# Two helices of a minibinder against a NUDIX domain

A phenylalanine is the most distinctive residue of this site, which lies on the NUDIX domain-containing protein from Paracholeplasma. Side chains from both helices of a 65-residue minibinder gather around it. Structures and binding outcomes alike are computed here, not measured, and whether any of these designs binds in reality is unknown.

Target sequence: MSNYIKDIRAIVGNTPIRSVSTGIIVEYDNQILLQHRSDTNDYGTPGGNVELDEKVIEAARRELFEETGIQVKNLELFGIYSGESQITIYPNGDITYYVVIVLYTKLSEKPILIKDEESHGLDFYGKNQLPKPLKPTDIAWIDAWVKGNFDIKVD

Starting binder sequence: SDARDEQYFNILAHAFEMLDKAISDFRNGGGGARKEAFENMVKTLKFIKRVLEPFKKDYEAELRQ

Predicted starting complex, target first:
């Protein structure tokens, strides 16, 4: 839960805002880590909002640990995603335009996974065995990973 | 196994660091910051409990071998 977004909403109401979040591609044995989210009933990468006093890397490490139990030292930039595909419209009328900084890590050992209470599942999936549906905001970087495209994208 | 136990120990150690920080934030904070620190304490304790569940299952499975 992001306290920054809650705080800014108390000031600006439903006025559209811009925020920064992270997504993390975690690879193990040629598979990608995806959460089956219970709230949206779709599959996406771990990640979440960057708080006011956090660096992007700190937020990514925190969100990854909190959602999966995975601790990583090395996270590399995979891409930056924004625009129409990164707009969230909430049921209460709130609109947030995200800039999503997507980071990448490759694990050499199988991690113990600690599933979040808010998810139906947490597992690694092969490129030909991706679950459906994928979270719409995450399709762009999941697809890039499937295609082996590691050229840093600024979209 | 020793490698899997060490993974669990590392996860717990990090979670305890997060709990210590939340307690410190609670002691030093006021108003909204204090409320948020308390919520983080509860969240971290719930996370620790979730770590212990699979750890217990792994430990019990090893005893049956």
């Amino acid at each position: 839960m992001s306290n920054y977004i809650k705080d800014i909403r108390a000031i600006v109401g439903n006025t559209p805002i811009r925020s920064v979040s992270t997504g993390i591609i975690v690879e193990y044995d040629n598979q990608i880590l995806l959460q089956h989210r219970s709230d949206t009933n779709d599959y996406g990468t771990p990640g979440g909002n960057v708080e006011l006093d956090e660096k992007v890397i700190e937020a990514a490490r925190r969100e990854l640990f909190e959602e999966t139990g995975i601790q990583v030292k090395n996270l590399e930039l995979f891409g930056i995603y924004s625009g129409e595909s990164q707009i969230t419209i909430y049921p209460n009328g709130d609109i947030t335009y995200y800039v999503v900084i997507v980071l990448y890590t490759k694990l050499s050992e199988k991690p113990i996974l600690i599933k979040d209470e808010e998810s139906h599942g947490l597992d690694f999936y092969g490129k030909n065995q991706l679950p459906k549906p994928l979270k719409p905001t995450d399709i762009a970087w999941i697809d890039a990973w499937v295609k082996g495209n590691f050229d840093i994208k600024v979209d | 196994s020793d490698a899997r136990d060490e993974q669990y120990f590392n996860i717990l150690a990090h979670a305890f660091e997060m709990l210590d920080k939340a307690i410190s934030d609670f002691r030093n904070g006021g108003g909204g910051a204090r409320k948020e620190a308390f919520e983080n304490m509860v969240k971290t304790l719930k996370f620790i409990k979730r770590v212990l569940e699979p750890f217990k299952k792994d430990y019990e499975a090893e005893l049956r071998q």

The phenylalanine is Phe65 of the target. In the starting model, the binder's Ile11, His14 and Met18 (helix 1) and Phe47 (helix 2) pack against it. Nearby, target residues Ile112 and Ile114 offer more nonpolar surface, while Glu66, Asn3 and Gln71 offer charge and hydrogen bonds. Each mutant below is compared with the reference, the best design so far.

## Helix 2 beside Glu66, Asn3 and Ile114

The first mutant combines p.Ala15Leu, p.Lys43Tyr and p.Val51Thr. Should these edits be adopted, the target is predicted to be held far more weakly, so the reference stands. There, binder Lys43 forms a salt bridge with target Glu66, Val51 packs against Ile114, and Ala15 only grazes Phe65. The mutant's own contacts cannot be read reliably, but tyrosine lacks the positive charge that pairs with Glu66, which may contribute.

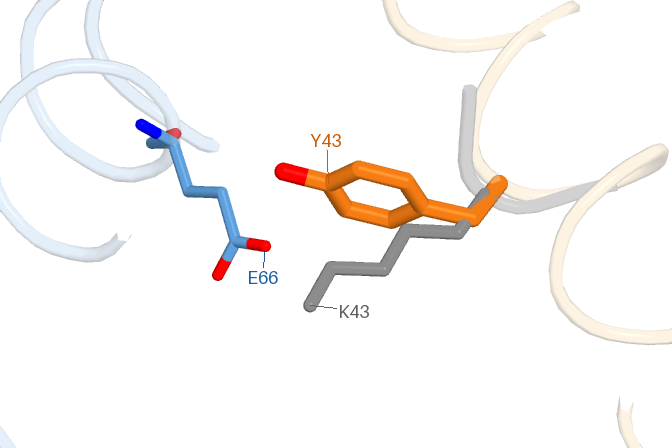
Close-up of p.Lys43Tyr beside target Glu66, with the old side chain in gray, the new one in orange and the target residue in blue. Each close-up shows one of several predicted models, with close polar atoms joined by dashes; the text goes by what most predictions agree on, which may be fewer bonds.

The next mutant carries p.Ala15Val, p.Glu36Asp and p.Val51Ala. With these edits, predicted binding comes out weaker than for the reference, which is kept. Glu36 hydrogen-bonds to target Asn3 in the reference; Asp36 loses that contact and sits only loosely near Lys6. Val15 gains packing on Phe65, whereas Ala51 makes slighter contact with Ile114 than valine does. Aspartate's shorter side chain probably reaches Asn3 less well, though the three edits are not separated.

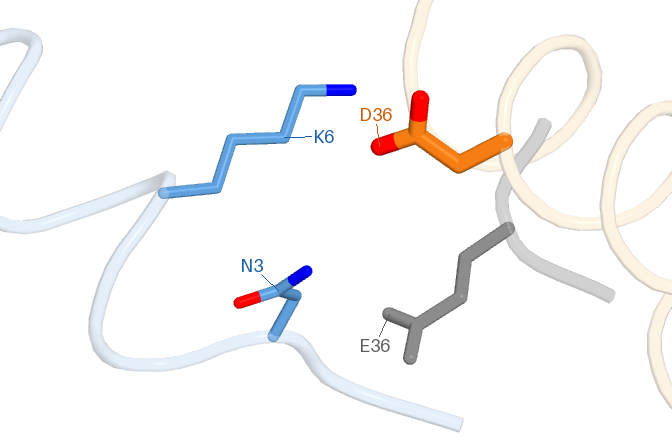
Close-up of p.Glu36Asp with target residues Asn3 and Lys6.

## Helix 1 along Ile112, Gln71 and Phe65

Here the edits are p.Arg4Lys, p.Gln7Leu and p.Tyr8Arg, all near the start of helix 1. A quick pass on the set suggests that it seriously hurts predicted binding, and the reference is unchanged. Arg4, Gln7 and Tyr8 all pack on target Ile112, and the Gln7 side chain also hydrogen-bonds to that residue's backbone. No dependable arrangement emerges for the replacements. Exchanging an aromatic ring for a charged side chain beside nonpolar Ile112 is a likely cost.

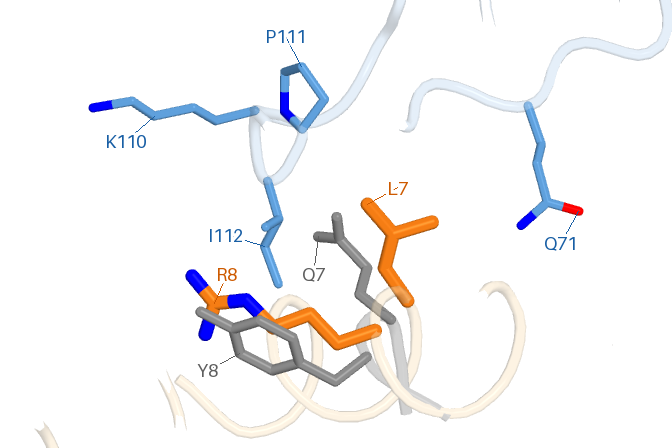
Close-up of p.Gln7Leu and p.Tyr8Arg, with the variant laid onto the earlier design's pose, near target Gln71, Lys110, Pro111 and Ile112.

A further mutant joins p.Asn10Asp, p.His14Pro and p.Val51Ala. Put simply, these edits are predicted to make the binder stick to the target far less tightly, and none is carried forward. In the reference, the backbone of Asn10 hydrogen-bonds to target Gln71, His14 packs on Phe65 and Gln71, and Val51 packs on Ile114. The new contacts are unclear. Proline tends to disrupt a helix, so His14Pro may disturb more than its own contact.

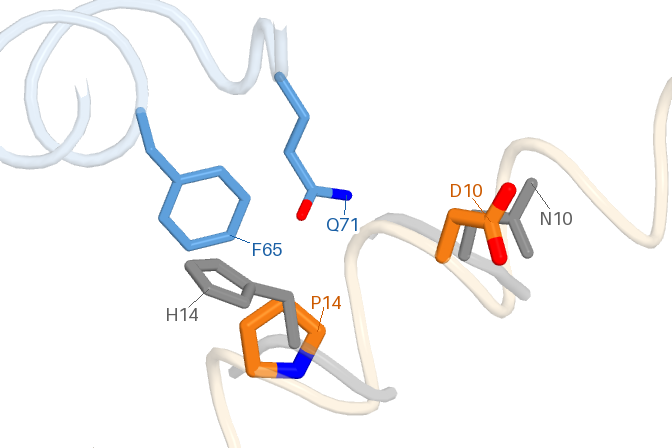
Close-up of p.Asn10Asp and p.His14Pro with target Phe65 and Gln71.

The edits p.Tyr8Lys, p.Met18Tyr and p.Lys43Glu come next. Our model estimated that they greatly diminished binding, leaving the reference in place. They replace Tyr8 on Ile112, Met18 on Phe65 and the Lys43 partner of Glu66, and the interface that results is not resolved. Glu43 would place a negative charge where the reference pairs a positive one with Glu66; repulsion is a reasonable suspicion.

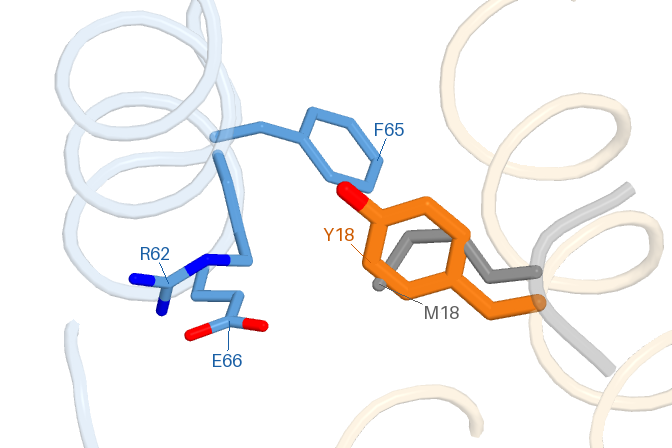
Close-up of p.Met18Tyr with target Arg62, Phe65 and Glu66.

Another helix 1 mutant has p.Arg4Met, p.Asn10Ala and p.His14Tyr. Following these edits, the complex with the target is predicted to be less stable, and the reference remains. Arg4 had packed on Ile112 and His14 on Phe65 and Gln71, while Asn10 used its backbone, not its side chain, to hydrogen-bond to Gln71. With no trustworthy view of the new contacts, the loss cannot be assigned to any one edit.

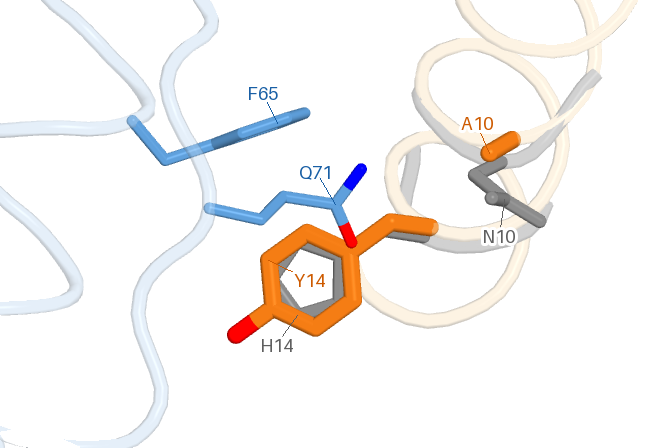
Close-up of p.Asn10Ala and p.His14Tyr with target Phe65 and Gln71.

## Phe65 between the two helices

This mutant brings together p.His14Arg, p.Ala15Leu and p.Lys43Arg. Should they be adopted, the target is predicted to be held about equally tightly, so the reference is retained. Arg14 keeps the packing on Phe65 and Gln71 and adds a hydrogen bond to Gln71. Leu15 now packs on Phe65, where alanine only brushed it. Arg43, however, has no steady contact in place of the Glu66 salt bridge. Gains on helix 1 may offset that loss.

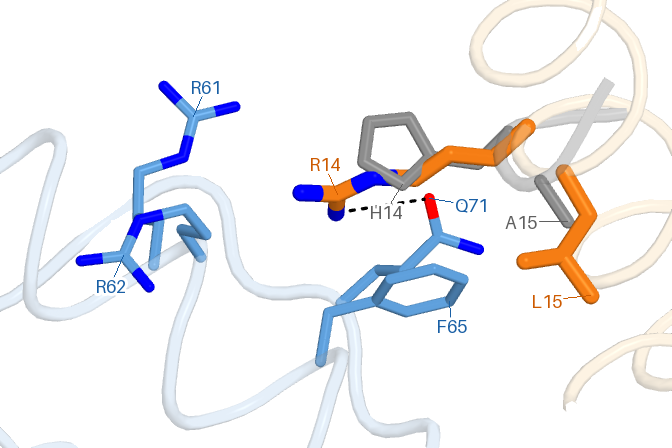
Close-up of p.His14Arg and p.Ala15Leu with target Arg61, Arg62, Phe65 and Gln71.

The edits p.Tyr8Trp, p.Ile11Val and p.Ala15Met all fall on helix 1. With them, predicted binding comes out far weaker than for the reference, which carries on unaltered. Tyr8 packs on Ile112, Ile11 bridges Phe65 and Ile112, and Ala15 lies at the edge of Phe65. The replacement contacts remain uncertain. Valine is smaller than isoleucine and may fill the space between these target residues less well, but the contacts do not settle the matter.

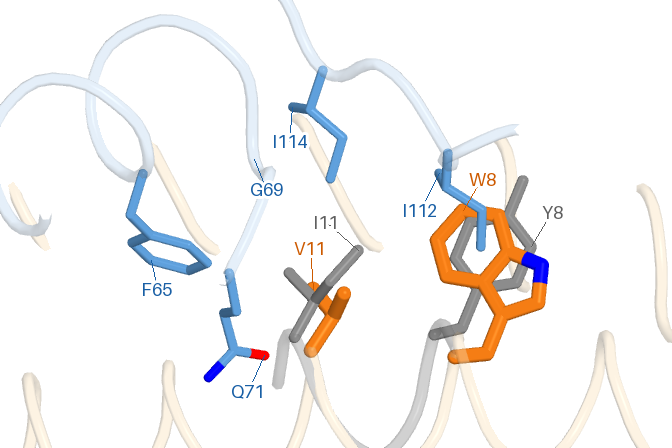
Close-up of p.Tyr8Trp and p.Ile11Val with target Phe65, Gly69, Gln71, Ile112 and Ile114.

Next, p.Tyr8Gly, p.Ile11Arg and p.Glu36Arg are tested together. A quick pass suggests that the trio hurts predicted binding badly; the reference stays. The edits remove the ring on Ile112, the nonpolar side chain shared by Phe65 and Ile112, and the hydrogen bond to Asn3. What replaces them cannot be told from the model. Arg11 would bring a positive charge into largely nonpolar surroundings, a probable penalty.

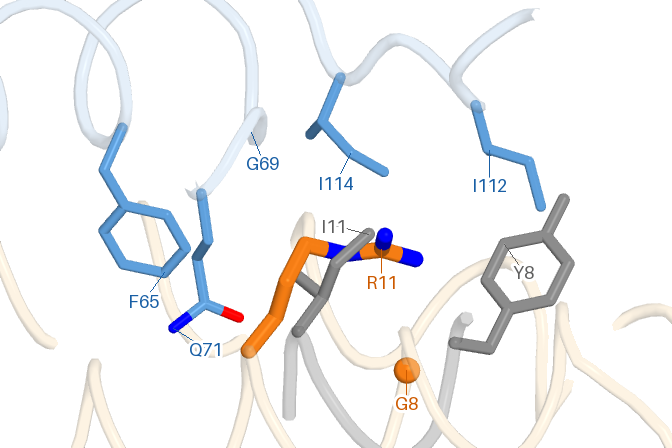
Close-up of p.Tyr8Gly and p.Ile11Arg with target Phe65, Gly69, Gln71, Ile112 and Ile114.

A mutant spanning both helices holds p.Met18Asp, p.Phe47Tyr and p.Val51Tyr. Put simply, these edits are expected to make the binder stick to the target much less tightly, and the reference is kept. Met18 packs on Phe65, Phe47 on Phe65 and Ile114, and Val51 on Ile114. The altered interface is poorly defined. Aspartate is charged where methionine gave nonpolar contact, which plausibly weakens the hold on Phe65.

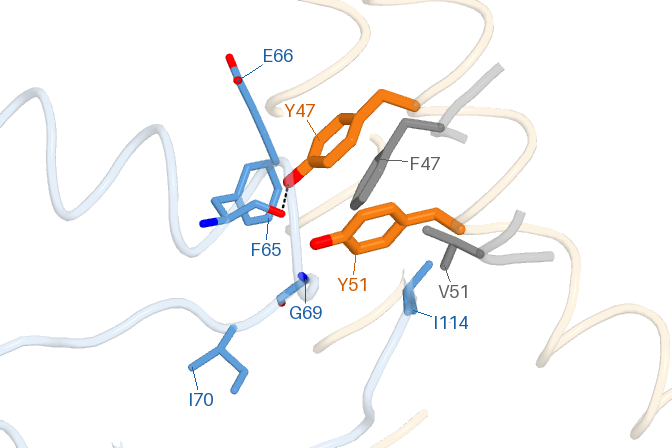
Close-up of p.Phe47Tyr and p.Val51Tyr with target Phe65, Glu66, Gly69, Ile70 and Ile114.

Then come p.Arg4Ser, p.Tyr8Gln and p.His14Glu. Our model estimated that this set diminished binding, and the reference holds. Gln8 still packs on Ile112, and Glu14 still covers Phe65 and Gln71 while adding a hydrogen bond to Gln71. Ser4, by contrast, hardly reaches Ile112, and the unedited Arg50 no longer packs on target Glu117. Serine's small size likely explains its weaker contact, but not necessarily the whole result.

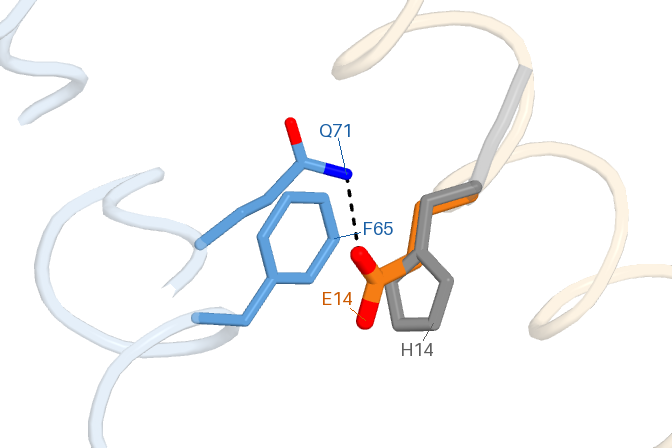
Close-up of p.His14Glu with target Phe65 and Gln71.

## From the target's first residues to Ile114

The edits here are p.Asn10Ala, p.Glu36Tyr and p.Pro54Asn. Following them, the complex with the target is predicted to be far more stable, and all three are carried forward in a new reference. Ala10 preserves the backbone hydrogen bond to Gln71. Tyr36 packs on Asn3 and Asp7 and hydrogen-bonds to Asp7 and the backbone of Asn3; Glu36 reached only Asn3. Asn54 packs on Ile114, which proline merely grazed. Elsewhere, Glu39 gains a salt bridge with target Lys6. Tyrosine's larger, aromatic side chain with its hydroxyl probably helps, but the credit belongs to the set.

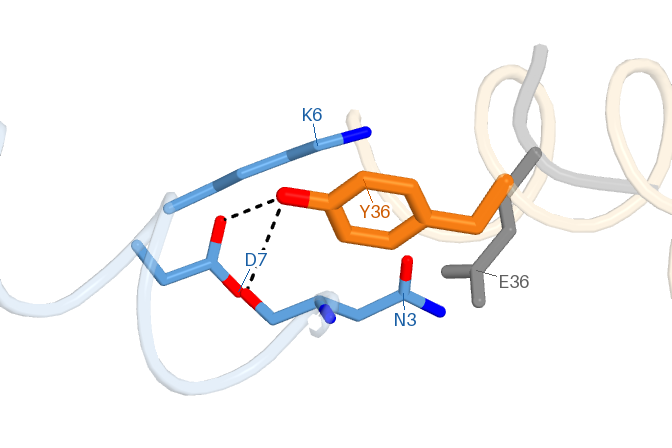
Close-up of p.Glu36Tyr with target Asn3, Lys6 and Asp7.

On that reference, a mutant adds p.Asn40Asp, p.Val51Ala and p.Arg64Ala. Should these edits be adopted, the target is predicted to be held more tightly, so all three join the new reference. Asp40 hydrogen-bonds to the backbone of target Met1, which Asn40 did not contact. Ala51 continues to pack on Ile114, and position 64 touches nothing steadily before or after. Asp25 also gains a hydrogen bond to Met1's backbone, and Lys35 a salt bridge with Asp7, while Tyr36 loses its bond to Asn3's backbone. The added polar contacts may outweigh that loss.

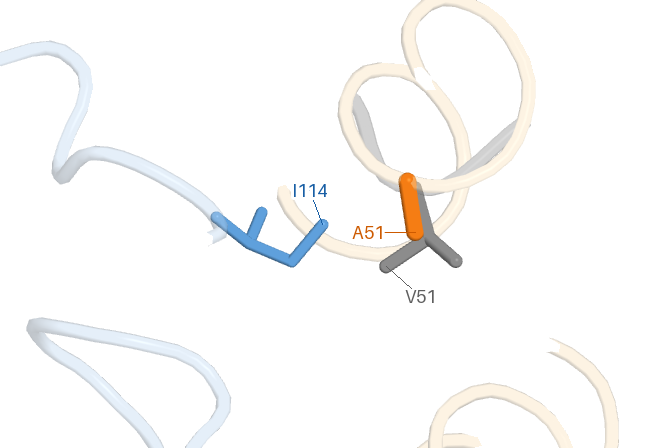
Close-up of p.Val51Ala with target Ile114.

The following mutant contains p.Tyr8Glu, p.Ile11Asn and p.Lys43Glu. With these edits, predicted binding comes out far weaker than for the reference, which is unchanged. Ile11 now packs on Phe65, Ile112 and Ile114 in the reference, Tyr8 on Ile112, and Lys43 still pairs with Glu66. The mutant gives no firm contacts to compare. Asparagine's polar side chain suits three nonpolar neighbours poorly, one likely factor among several.

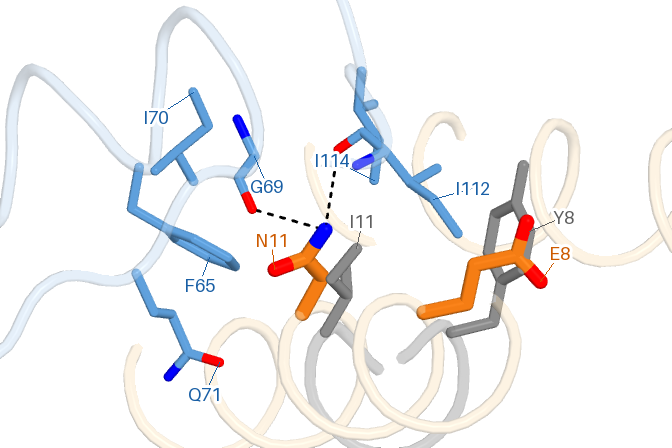
Close-up of p.Tyr8Glu and p.Ile11Asn with target Phe65, Gly69, Ile70, Gln71, Ile112 and Ile114.

On helix 2, p.Lys46Gln, p.Phe47His and p.Ala51Leu are combined. A quick pass suggests that they hurt predicted binding severely, so the reference persists. Lys46 only skims target Glu117, but Phe47 packs on Phe65, Gly69 and Ile114, and Ala51 also packs on Ile114. How the new side chains sit is unknown. Histidine is more polar than phenylalanine and may suit this nonpolar contact less.

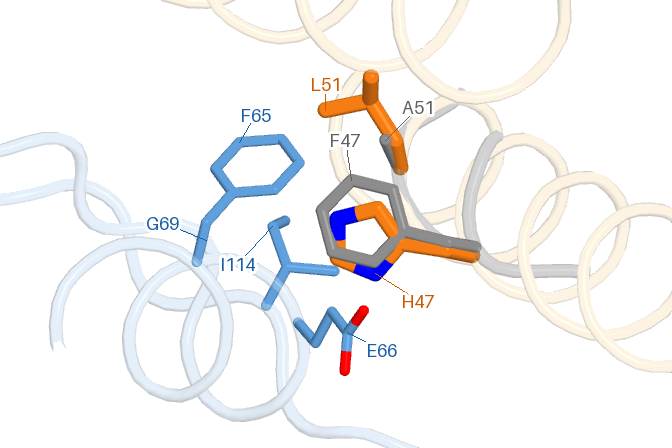
Close-up of p.Phe47His and p.Ala51Leu with target Phe65, Glu66, Gly69 and Ile114.

The edits p.Tyr8Phe, p.Lys21Leu and p.Tyr36Asn form another mutant. Put simply, they are predicted to make the binder stick to the target far less tightly, and the reference is retained. Phe8 meets Ile112 only lightly, and Leu21 loses a marginal touch on Met1. Tyr36 had packed on Ser2, Asn3, Lys6 and Asp7 and hydrogen-bonded to Asp7; Asn36 just skims Met1, Ser2 and Asn3. The unedited Lys35 also loses its salt bridge with Asp7. Asparagine's smaller size and missing ring probably account for the thinner contact at position 36.

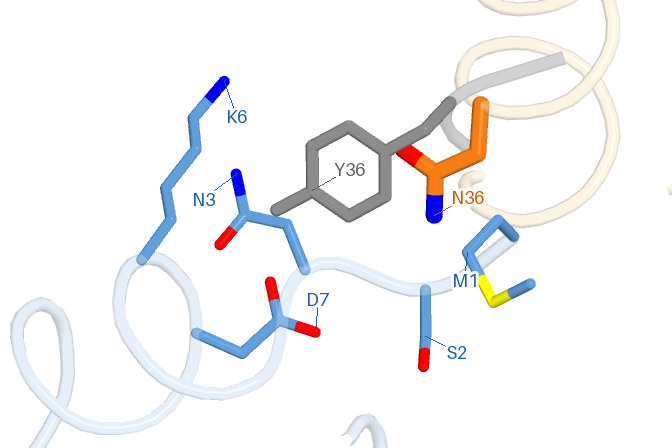
Close-up of p.Tyr36Asn with target Met1, Ser2, Asn3, Lys6 and Asp7.

## Met1, Lys6 and the loop around Ile114

This mutant unites p.Asp25Leu, p.Phe47Ile and p.Ala51Lys. Our model estimated that the edits greatly diminished binding, and the reference stays. Asp25's side chain hydrogen-bonds to the backbone of Met1, Phe47 packs on Phe65, Gly69 and Ile114, and Ala51 rests on Ile114. The replacements have no dependable placement. Leucine's side chain cannot form Asp25's hydrogen bond, which may be part of the cost.

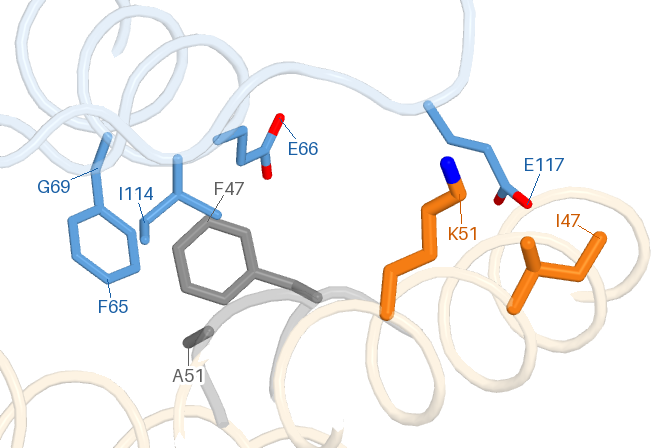
Close-up of p.Phe47Ile and p.Ala51Lys, with the variant laid onto the earlier design's pose, near target Phe65, Glu66, Gly69, Ile114 and Glu117.

Next are p.Glu39Ala, p.Ala51Leu and p.Asn54Leu. Following these edits, the complex with the target is predicted to be much less stable, and the reference is kept. Ala39 cannot replace the salt bridge with Lys6. Leu51 still packs on Ile114, but Leu54 loses the hydrogen bond to Leu113's backbone and meets the loop only lightly. Contacts from Asp25 to Met1 and from Lys35 to Asp7 vanish too. Losing polar partners is the likeliest shared theme.

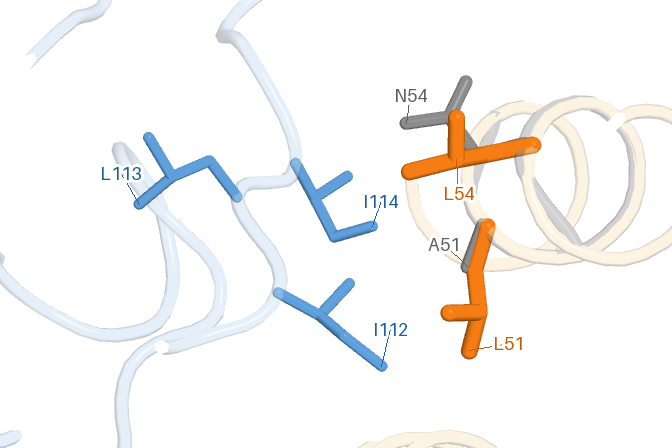
Close-up of p.Ala51Leu and p.Asn54Leu with target Ile112, Leu113 and Ile114.

A mutant with p.Ala10Leu, p.Ala33Thr and p.Lys43Ser follows. Should it be adopted, the target is predicted to be held more weakly, so the reference remains. Leu10 retains the backbone hydrogen bond to Gln71, while Thr33 loses alanine's faint touch on Met1 and Ser2. Ser43 no longer contacts Glu66, and the hydrogen bonds from Asp25 and Asp40 to Met1 disappear. Serine is uncharged, which explains the lost salt bridge, though not the more distant changes.

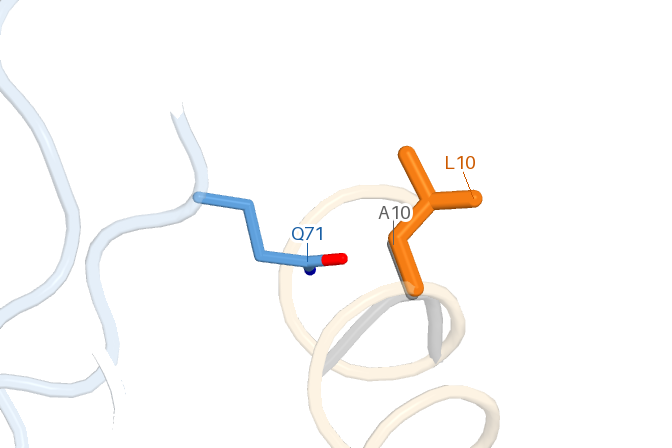
Close-up of p.Ala10Leu with target Gln71.

## The complete interface

The best design is therefore the reference carrying p.Asn10Ala, p.Glu36Tyr, p.Asn40Asp, p.Val51Ala, p.Pro54Asn and p.Arg64Ala, with predicted binding far stronger than at the start.

Final binder sequence: SDARDEQYFAILAHAFEMLDKAISDFRNGGGGARKYAFEDMVKTLKFIKRALENFKKDYEAELAQ

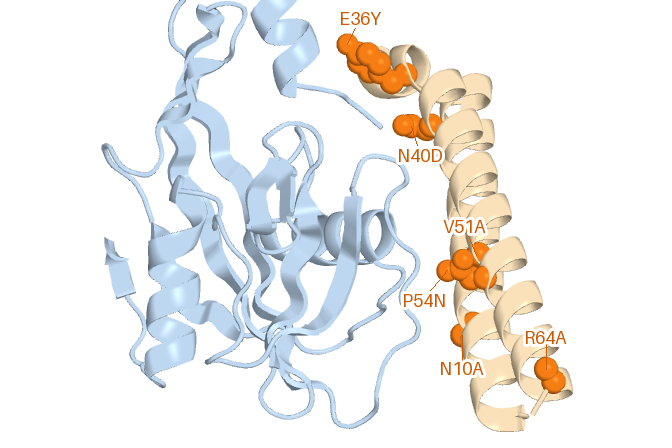
The whole final complex, with the target in pale blue, the binder in pale orange and the side chains that differ from the start as orange spheres.

## What this target wants from a binder

The predictions favor a nonpolar core against target Phe65, Ile112 and Ile114, carried by binder Tyr8, Ile11, Met18 and Phe47. Every replacement tried at these positions belongs to a losing set, including conservative ones, so keeping them is the safer choice; their separate contributions remain unknown. Position 51 favors alanine in the final context, although the same edit also appears in two losing sets on the starting background.

Around that core, charge and hydrogen bonding matter. Position 43 favors a positive charge facing Glu66: glutamate, tyrosine and serine occur only in losing sets, while arginine appears in one that merely breaks even. Position 36 favors tyrosine, which spans Asn3, Lys6 and Asp7 better than the shorter aspartate or asparagine. Acidic side chains at 25 and 40 suit Met1's backbone, Glu39 suits Lys6, and Asn54 suits the backbone of Leu113.

Best avoided are charges within the nonpolar core, proline at position 14, and a negative charge opposite Glu66. These remain cautions, not proven rules, because every edit was tested in company.